# Antibody Fv variants against archaeal ribosomal protein uL23

Target, the archaeal large ribosomal subunit protein uL23: MNSNDIIYYPLMTESASLMVEMDNKLIFIVNLKAHKNDIKRAVEELYDVKVQKVTLLITPQGEKKAFVKLQPDFKASDVAIKLGLL

Starting Fv (heavy chain H: and light chain L:, each numbered sequentially): VH: QVQLVQSGAEVKKPGSSVKVSCKASGYTDDKYFISWVRQAPGQGLEYLGIIRFRDGMANYNEKFKGRVTITADKSTSTAYMELSSLRSEDTAVYYCARQSFYLRDEGWRYQVWGQGTMVTVSS VL: DVVMTQSPLSLPVTLGQPASISCRSSQSLLLTDGDNVLYWFQQRPGQSPRRLIYEASNRVSGVPDRFSGSGSGTDFTLKISRVEAEDVGVYYCMQNRKGPGTFGQGTKLEIK

Here is the predicted structure of the unmutated complex.
Amino acid sequence: MNSNDIIYYPLMTESASLMVEMDNKLIFIVNLKAHKNDIKRAVEELYDVKVQKVTLLITPQGEKKAFVKLQPDFKASDVAIKLGLL
Amino acid sequence: QVQLVQSGAEVKKPGSSVKVSCKASGYTDDKYFISWVRQAPGQGLEYLGIIRFRDGMANYNEKFKGRVTITADKSTSTAYMELSSLRSEDTAVYYCARQSFYLRDEGWRYQVWGQGTMVTVSS
Amino acid sequence: DVVMTQSPLSLPVTLGQPASISCRSSQSLLLTDGDNVLYWFQQRPGQSPRRLIYEASNRVSGVPDRFSGSGSGTDFTLKISRVEAEDVGVYYCMQNRKGPGTFGQGTKLEIK
């Protein structure tokens, strides 16, 4: 499964922005079939970062949401700024 | 290759509204942003807002919030920018631009631009 | 908003000679990872802008290697090592370090 088939899009919500700033996390909507380690590799490849931890939930709309915490040497705010999300 | 084709030039009176379309042709998916930028005659570029094409979530430059509405229609691969309460200083060429969600992608680095739409506001 | 200041605003150049365009920002564009959120655009006469340089110094694919970007923080430079006829147009720097994204005034490059 290719990395761009795994990661659909970043979230732009106020709560997602807060997690970027406070928790060093990026939030993505991802493929329902993707597992944590697939998501970790895809984010590292697509955004040139290192991932510490991925946590997942399924939204009421049936979409898979991934909370991707970056290693301390990488700042989620830098990624979000480059994407124009902040 | 993806191309962005915008609607034609418009002449408007002050106080009216304009809606500019931006249609993607070629291979398209919904994993991109569409941003809108304008250029007054002889002036530089000014950012208006951005939309995530997949779900239509939009963010706006605060300067234009309340006057600008950006929408997307996935069935036609078209984004729209509507500017209301037009003034003479809104006379400009309006551009749409597309970029990928992925920083390592050429679609983010390259950024595809539409041809521009001249909007003239005069009495 | 972050103010972007370009100089010169008009740049007449002899064909085959180098050109240099300066861009200064009112705030630092530097990220903690060492990248600067600074872009250079070219707008040829009658055309849409196109991105030439991303993150201060990286050429977009297909941009000739005679174009180079440099600088960090608040001071940035676009250089053209040998100007060609096709390089005529207006060049803009643009920041997206802090929203909203803002552009410099533009530098019009002309052949003497």
């Amino acid at each position: 499964m290719n990395s761009n088939d795994i990661i659909y899009y970043p979230l732009m919500t106020e709560s997602a922005s807060l997690m970027v700033e406070m928790d060093n996390k990026l939030i993505f909507i991802v493929n329902l079939k993707a597992h944590k380690n697939d998501i970790k590799r895809a984010v590292e490849e697509l955004y040139d970062v290192k991932v510490q931890k991925v946590t997942l939930l399924i939204t009421p709309q049936g979409e898979k949401k991934a909370f991707v915490k970056l290693q301390p040497d990488f700042k989620a705010s830098d990624v979000a700024i480059k994407l124009g999300l902040l | 290759q993806v191309q962005l084709v915008q609607s034609g030039a418009e002449v408007k009176k002050p106080g009216s509204s304009v809606k500019v379309s931006c249609k993607a042709s070629g291979y398209t998916d919904d994993k991109y942003f569409i941003s809108w930028v304008r250029q007054a005659p002889g002036q530089g570029l000014e950012y208006l807002g951005i939309i995530r094409f997949r779900d239509g979530m939009a963010n706006y430059n605060e300067k234009f919030k309340g006057r600008v509405t950006i929408t997307a229609d996935k069935s036609t691969s078209t984004a729209y920018m509507e500017l209301s309460s037009l003034r003479s200083e809104d006379t400009a060429v309006y551009y749409c631009a597309r970029q990928s969600f992925y920083l390592r992608d050429e679609g983010w680095r390259y950024q595809v631009w539409g041809q521009g739409t001249m909007v003239t506001v005069s009495s | 908003d972050v103010v972007m200041t370009q100089s010169p605003l008009s740049l007449p150049v002899t064909l085959g000679q180098p050109a240099s365009i300066s861009c200064r920002s009112s705030q630092s564009l530097l990220l903690t990872d060492g990248d600067n959120v600074l872009y250079w655009f070219q707008q040829r006469p009658g055309q849409s802008p196109r991105r030439l340089i991303y993150e201060a110094s990286n050429r977009v694919s297909g941009v000739p290697d005679r174009f180079s970007g440099s600088g960090s923080g608040t001071d940035f430079t676009l250089k053209i090592s040998r100007v060609e006829a096709e390089d005529v147009g207006v060049y803009y720097c643009m920041q997206n370090r802090k929203g909203p994204g803002t552009f410099g005034q533009g530098t019009k490059l002309e052949i003497k």

Every structure and binding effect described here was predicted by computation, not measured.

## Design 1: H:F101V, H:L103P, H:W108Y

All three replacements were in CDR-H3. H:Phe101 had rested on target Tyr9 and Pro10, and H:Trp108 on target Lys82. H:Leu103 had nestled among target Tyr47, Val79, Lys82 and Leu83, with a backbone hydrogen bond to Leu46.

Predicted affinity fell relative to the start, and no reliable pose emerged. Proline lacks an amide hydrogen and restricts the backbone, so it may have disrupted the pairing with Leu46, though its effect was not isolated.

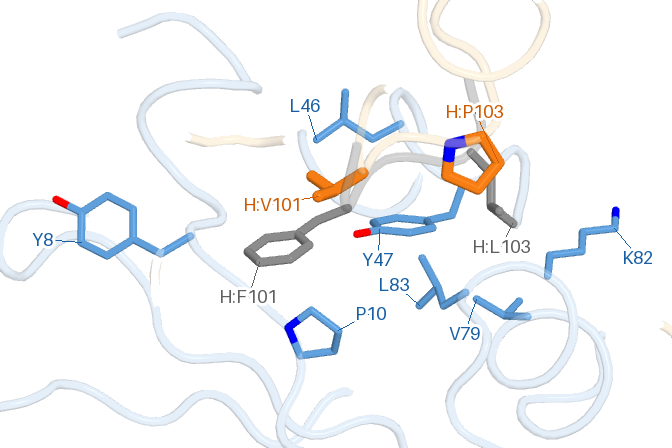
H:L103P and H:F101V near target Pro10, Leu46 and Tyr47, with old side chains gray, new ones orange and target residues blue. Only one of the repeated predictions is pictured each time, with dashes for its possible hydrogen bonds; the text follows the consensus of the predictions, so the two can differ.

## Design 2: L:L31D, L:R97G

L:Leu31 in CDR-L1 had lain against the target helix bearing Asp78, Ile81 and Lys82, and L:Arg97 in CDR-L3 had also touched Ile81.

This was a far poorer predicted binder than the start and could not be placed with confidence. Both replacements probably uncovered Ile81, and the new carboxylate may have repelled Asp78.

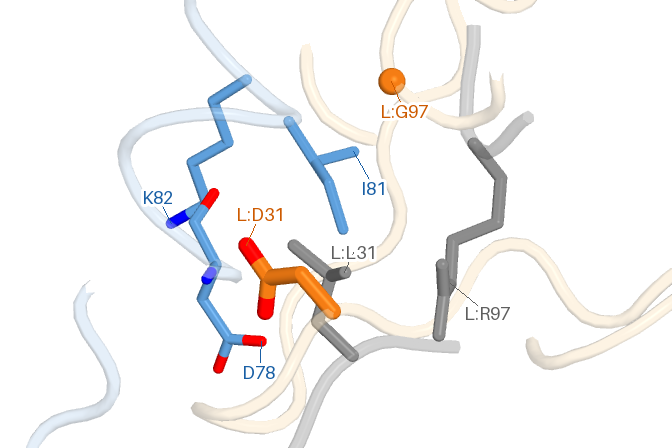
L:L31D and L:R97G laid onto the earlier pose, beside target Asp78, Ile81 and Lys82.

## Design 3: H:L103Q, L:N96I

H:Leu103 had occupied the largely nonpolar patch around target Val79, while L:Asn96 in CDR-L3 had only grazed target Ile81 and Gly84.

The pair was predicted to be damaging, so the start remained the best design so far. L:Ile96 reached target Lys82, but H:Gln103 held no steady contact, and H:Tyr102 and H:Trp108 also lost interactions. A polar amide probably suited that patch poorly.

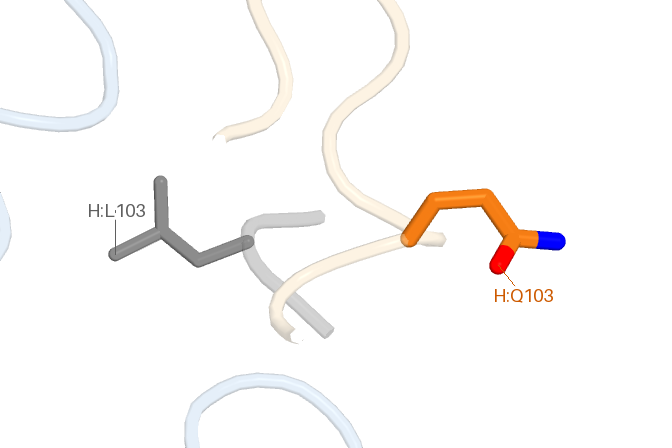
H:L103Q with the old binder laid onto the new pose and no target residue near enough to draw.

## Design 4: H:R52L, L:V37F, L:E55D

H:Arg52 in CDR-H2 had touched target Tyr9 and Met12 and hydrogen-bonded to the Pro10 backbone. L:Val37 had brushed target Ile81, and L:Glu55 had formed a salt bridge with target Lys82.

By the model, this variant was much less likely to bind than the start. Its pose was uncertain, leaving the cause open, though crowding by phenylalanine and the shorter reach of aspartate were both plausible.

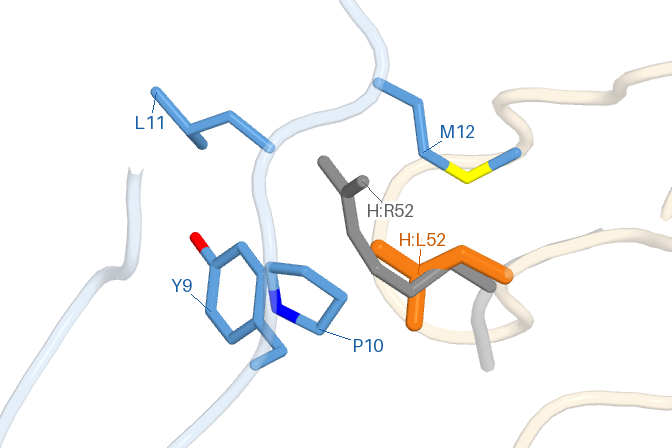
H:R52L beside target Tyr9, Pro10 and Met12.

## Design 5: H:W108Y, L:T32S, L:G99L

H:Trp108 had leaned on target Lys82 and hydrogen-bonded to its backbone. L:Thr32 had hydrogen-bonded to target Asp78, and L:Gly99 in CDR-L3 had scarcely reached target Leu86.

Predicted affinity rose, making this the best design so far. Tyrosine and serine preserved the hydrogen bonds, while L:Leu99 packed against Leu86. That added nonpolar contact was a plausible source of the gain, although no replacement was tested alone.

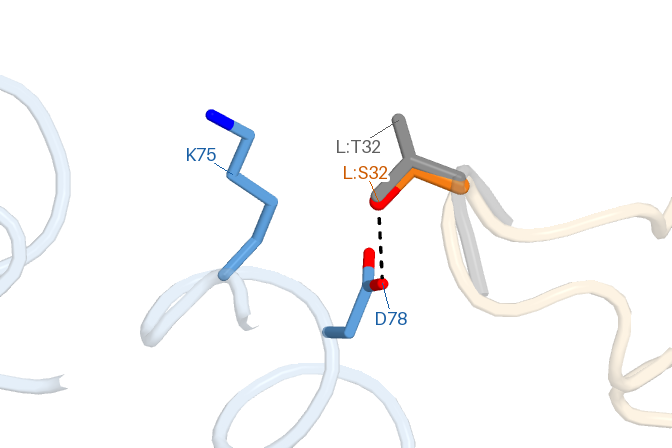
L:T32S beside target Lys75 and Asp78.

## Design 6: L:L31K

This single replacement removed the leucine lying across target Asp78, Ile81 and Lys82.

It was predicted to be severely damaging compared with design 5, and no dependable pose remained. Lysine might have paired with Asp78, but it also brought positive charge toward Lys82. Together with design 2, this suggested that the site preferred nonpolar packing to either charge.

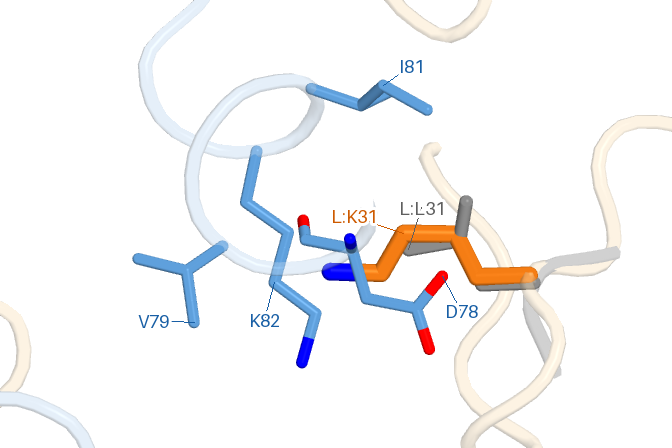
L:L31K laid onto the earlier pose, near target Asp78, Ile81 and Lys82.

## Design 7: H:R52V, H:R104K

In design 5, H:Arg52 had contacted target Tyr9 and the Pro10 backbone. H:Arg104 in CDR-H3 had lain along target Leu46, Tyr47 and Asp48, pairing backbones with Leu46.

The result was a far better predicted binder, and both replacements were carried forward. H:Val52 touched target Tyr9 and Met12, while H:Lys104 kept arginine's contacts and added a salt bridge to Asp48. Compact packing and that charge pair may have outweighed the loss of bonds from H:Lys31 to target Asn4 and from L:Glu55 to target Lys82.

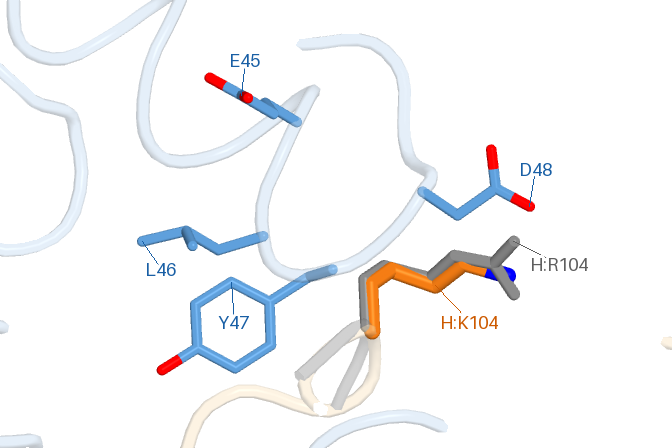
H:R104K beside target Leu46, Tyr47 and Asp48.

## Design 8: H:Y102P, L:L31F

H:Tyr102 in CDR-H3 had hydrogen-bonded to the backbone of target Asn4 and Ile7, touching both and Leu46. L:Leu31 had covered the target helix at Ile81.

Predicted affinity fell sharply from design 7, with no trustworthy pose. Proline could not supply tyrosine's hydroxyl and may have bent the loop, while phenylalanine may have been too bulky against the helix.

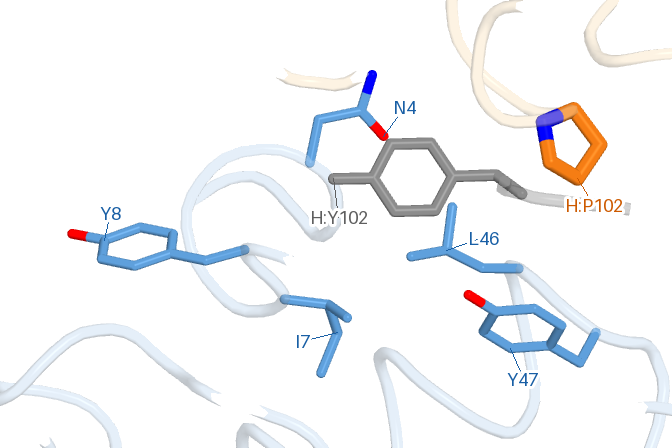
H:Y102P laid onto the earlier pose, near target Asn4, Ile7 and Leu46.

## Design 9: H:K104I, L:N96L

H:Lys104 had formed the salt bridge to target Asp48, and L:Asn96 had made only glancing contact.

The replacements were predicted to be tolerated without gain, so design 7 stayed. H:Ile104 lost target Tyr47 and Asp48 but kept the Leu46 backbone bond. Meanwhile L:Leu96 met target Gly84, and L:Val37 met target Ile81. Either the salt bridge mattered little or the new packing compensated.

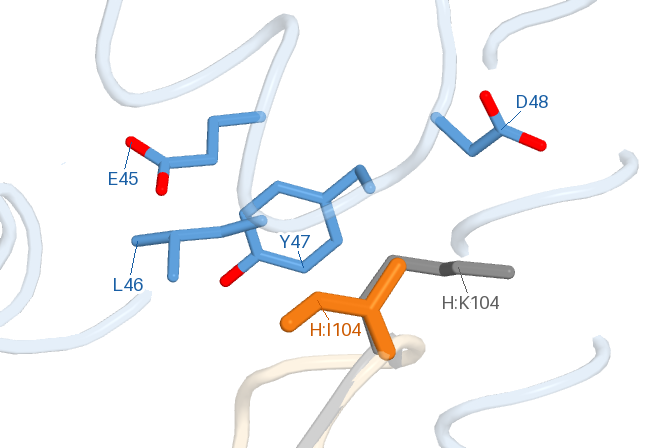
H:K104I beside target Leu46, Tyr47 and Asp48.

## Design 10: H:K31L, H:Y102S, L:S32V

H:Lys31 in CDR-H1 had touched target Tyr8, H:Tyr102 had bridged target Asn4 and Ile7, and L:Ser32 had hydrogen-bonded to target Asp78.

The model made this variant far less likely to bind than design 7. H:Leu31 still touched Tyr8 and L:Val32 held Asp78 through its backbone, but H:Ser102 merely skimmed target Leu46. Serine's short reach was the likeliest problem, since its hydroxyl made none of tyrosine's bonds.

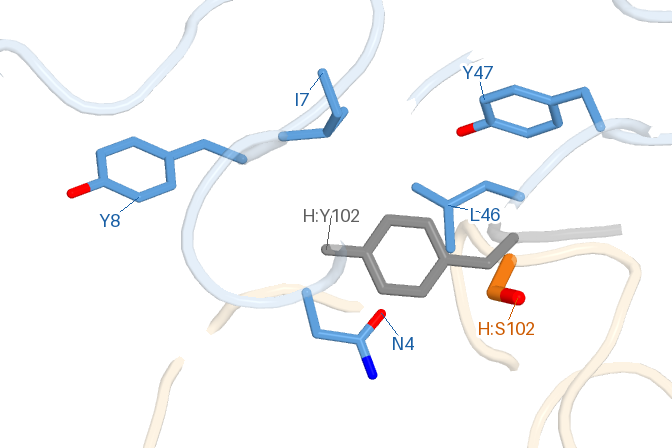
H:Y102S near target Asn4, Ile7 and Leu46.

## Design 11: H:K104Y, L:L31W

H:Lys104 had run alongside target Leu46 through Asp48, and L:Leu31 had sat against target Asp78, Ile81 and Lys82.

A much poorer predicted binder than design 7 resulted, and its placement was unresolved. Because H:104 had accepted isoleucine, suspicion fell mainly on tryptophan, which probably needed more room than the helix allowed.

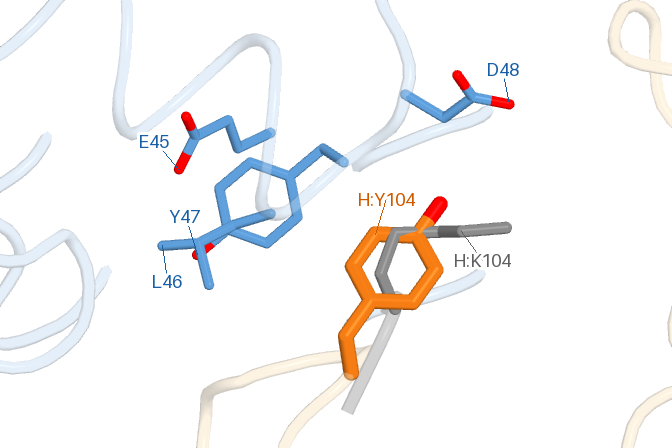
H:K104Y beside target Leu46, Tyr47 and Asp48.

## Design 12: H:V52F, H:L103I, L:D33H

H:Val52 had touched target Tyr9 and Met12, H:Leu103 had paired backbones with target Leu46, and L:Asp33 had engaged target Asp78 and formed a salt bridge with Lys82.

Against design 7, predicted affinity fell steeply. H:Phe52 lost Met12, and H:Ile103 kept its packing but lost the backbone bond, perhaps through branching close to the main chain. L:His33 gave up the salt bridge and contacted target Asp73 and Phe74. Any of these losses could have contributed.

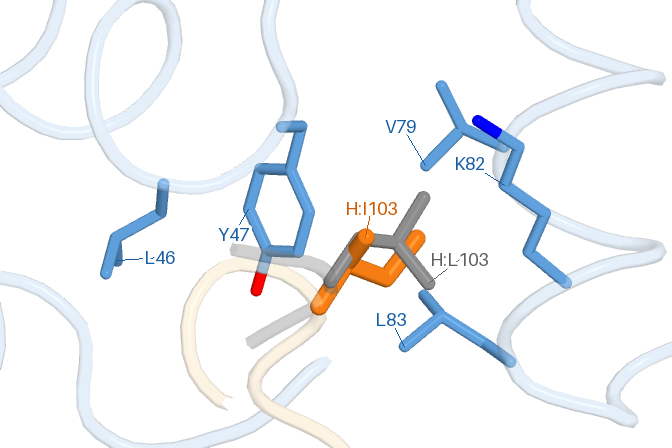
H:L103I among target Leu46, Tyr47, Val79, Lys82 and Leu83.

## Design 13: H:D55V, H:M57F, H:K104F

In CDR-H2, H:Asp55 had touched target Tyr9, and H:Met57 had spanned target Met12 and Thr13. H:Lys104 had paired with target Asp48.

The combination was predicted to be damaging relative to design 7. H:Val55 retained Tyr9, but H:Phe57 lost Thr13 and H:Phe104 could form no salt bridge. Rigid rings may have followed these surfaces less well than flexible side chains.

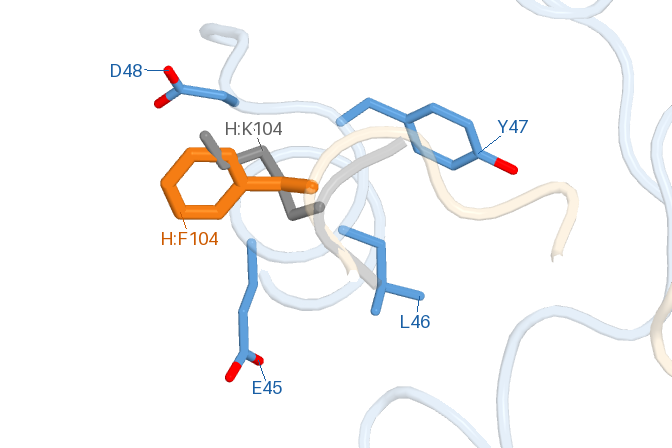
H:K104F beside target Leu46, Tyr47 and Asp48.

## Design 14: H:F101I

H:Phe101 had covered target strand residues Tyr8, Tyr9 and Pro10, with its backbone hydrogen-bonded to target Tyr47.

This replacement was predicted to be advantageous, and the variant succeeded design 7 as the best design so far. Isoleucine kept those contacts except Tyr8. Elsewhere, H:Asp55 gained a hydrogen bond to Tyr9, and L:Glu55 regained its salt bridge with target Lys82. The smaller side chain may have let the interface settle more closely.

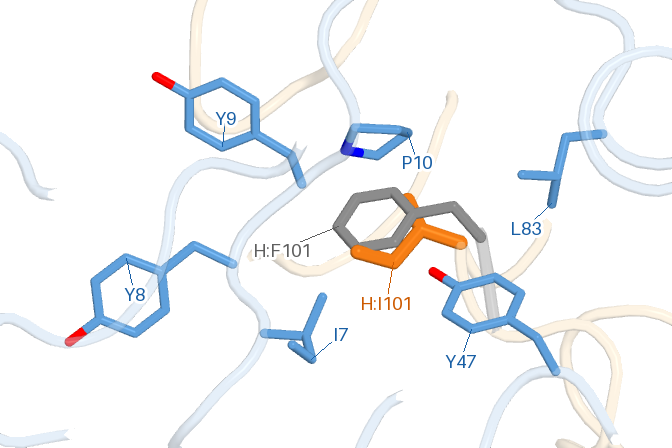
H:F101I near target Tyr8, Tyr9, Pro10 and Tyr47.

## Design 15: H:V52L, H:Y102H

H:Val52 had rested on target Tyr9 and Met12, and H:Tyr102 had bonded to the target backbone at Asn4 and Ile7.

By the model, binding was less likely than for design 14. H:Leu52 added target Pro10, and H:His102 kept tyrosine's packing and the Ile7 bond, but bonded to Asn4 away from its backbone. H:Asp55 lost its Tyr9 hydrogen bond, and H:Tyr108 its packing on target Lys82. These modest shifts did not single out a cause.

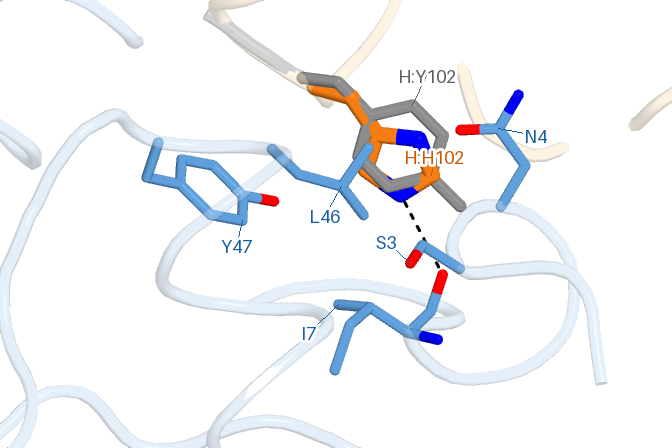
H:Y102H near target Asn4, Ile7, Leu46 and Tyr47.

## Design 16: H:Y102Q, H:K104H, L:N96E

H:Tyr102 and H:Lys104 had held CDR-H3 against target Asn4, Ile7 and Leu46 through Asp48, while L:Asn96 had hardly touched the target.

This was a far poorer predicted binder than design 14. The pose shifted, taking H:Gln102 and H:His104 to target Asp73, while L:Glu96 paired with target Lys82 near the like-charged Asp78. The new bonds probably reflected displacement after CDR-H3 lost its anchors.

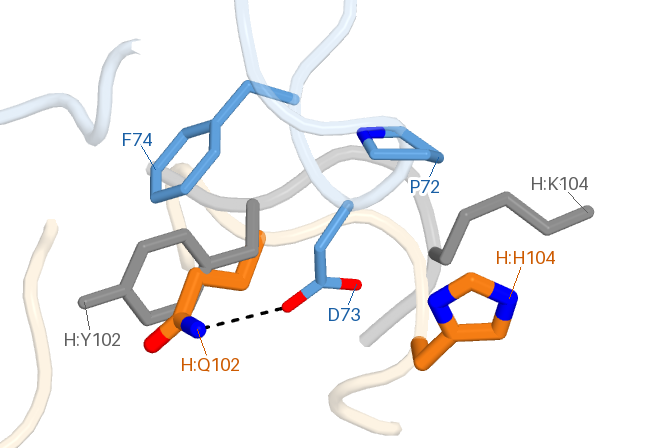
H:Y102Q and H:K104H near target Asp73 and Phe74, with the old binder laid onto the new pose.

## Design 17: H:R54E, H:Y102I, H:K104R

H:Arg54 in CDR-H2 had lain over target Tyr8 and Tyr9, H:Tyr102 had reached target Asn4 and Ile7, and H:Lys104 had paired with target Asp48.

Predicted affinity fell far below that of design 14. H:Glu54 kept only Tyr9, H:Ile102 touched only target Leu46 and Tyr47, and H:Arg104 made no salt bridge. H:Lys31 picked up bonds to the Asn4 and Ile7 backbone, apparently without making up for these losses.

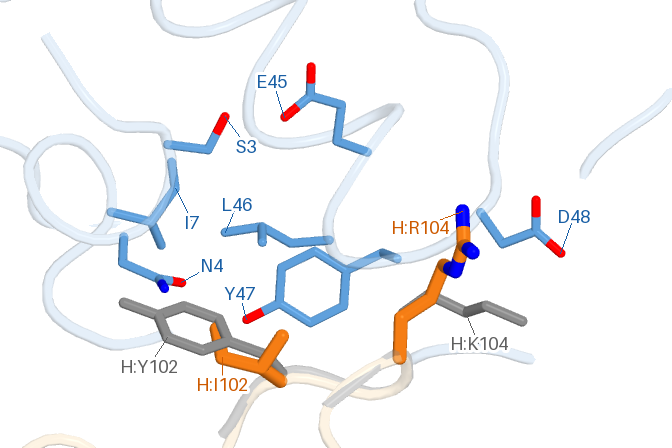
H:K104R and H:Y102I near target Asn4, Ile7, Leu46 and Asp48.

## What the predictions favored

Design 14 was the best overall, a far better predicted binder than the start, with a confidently modelled interface. It carried H:R52V, H:F101I, H:R104K, H:W108Y, L:T32S and L:G99L.

Its sequence: VH: QVQLVQSGAEVKKPGSSVKVSCKASGYTDDKYFISWVRQAPGQGLEYLGIIVFRDGMANYNEKFKGRVTITADKSTSTAYMELSSLRSEDTAVYYCARQSIYLKDEGYRYQVWGQGTMVTVSS VL: DVVMTQSPLSLPVTLGQPASISCRSSQSLLLSDGDNVLYWFQQRPGQSPRRLIYEASNRVSGVPDRFSGSGSGTDFTLKISRVEAEDVGVYYCMQNRKLPGTFGQGTKLEIK

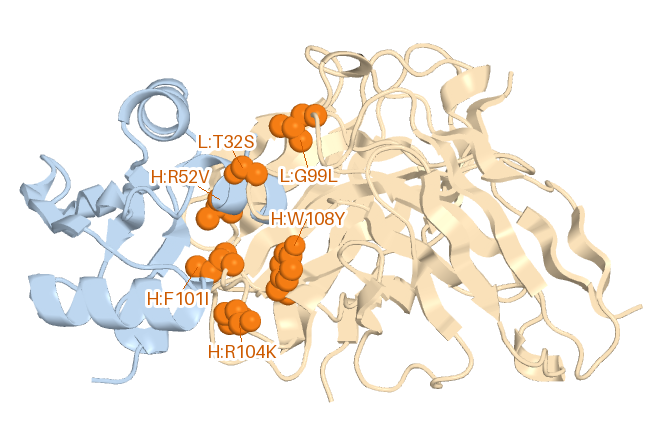
The final complex, with the target pale blue, the binder pale orange and side chains that differ from the start as orange spheres.

In CDR-H3, the predictions favored isoleucine over phenylalanine at H:101 against target Tyr9 and Pro10, tyrosine at H:102 to reach the Asn4 and Ile7 backbone, and leucine at H:103 in the patch around Val79. Both H:103 and H:104 paired backbones with target Leu46. Lysine at H:104 added a salt bridge, though isoleucine was tolerated alongside L:N96L.

On the light chain, they favored L:Leu31 against the target helix, with L:Asp33, L:Asp35 and L:Glu55 around target Lys82. Aliphatic side chains at H:52 (valine, by target Met12) and L:99 (leucine, by target Leu86) accompanied predicted gains.

The predictions disfavored charges or aromatic rings at L:31, proline in CDR-H3, and every tested departure from H:Tyr102 or H:Leu103. Only H:F101I and L:L31K were tested alone, so the other preferences were inferred from combined replacements.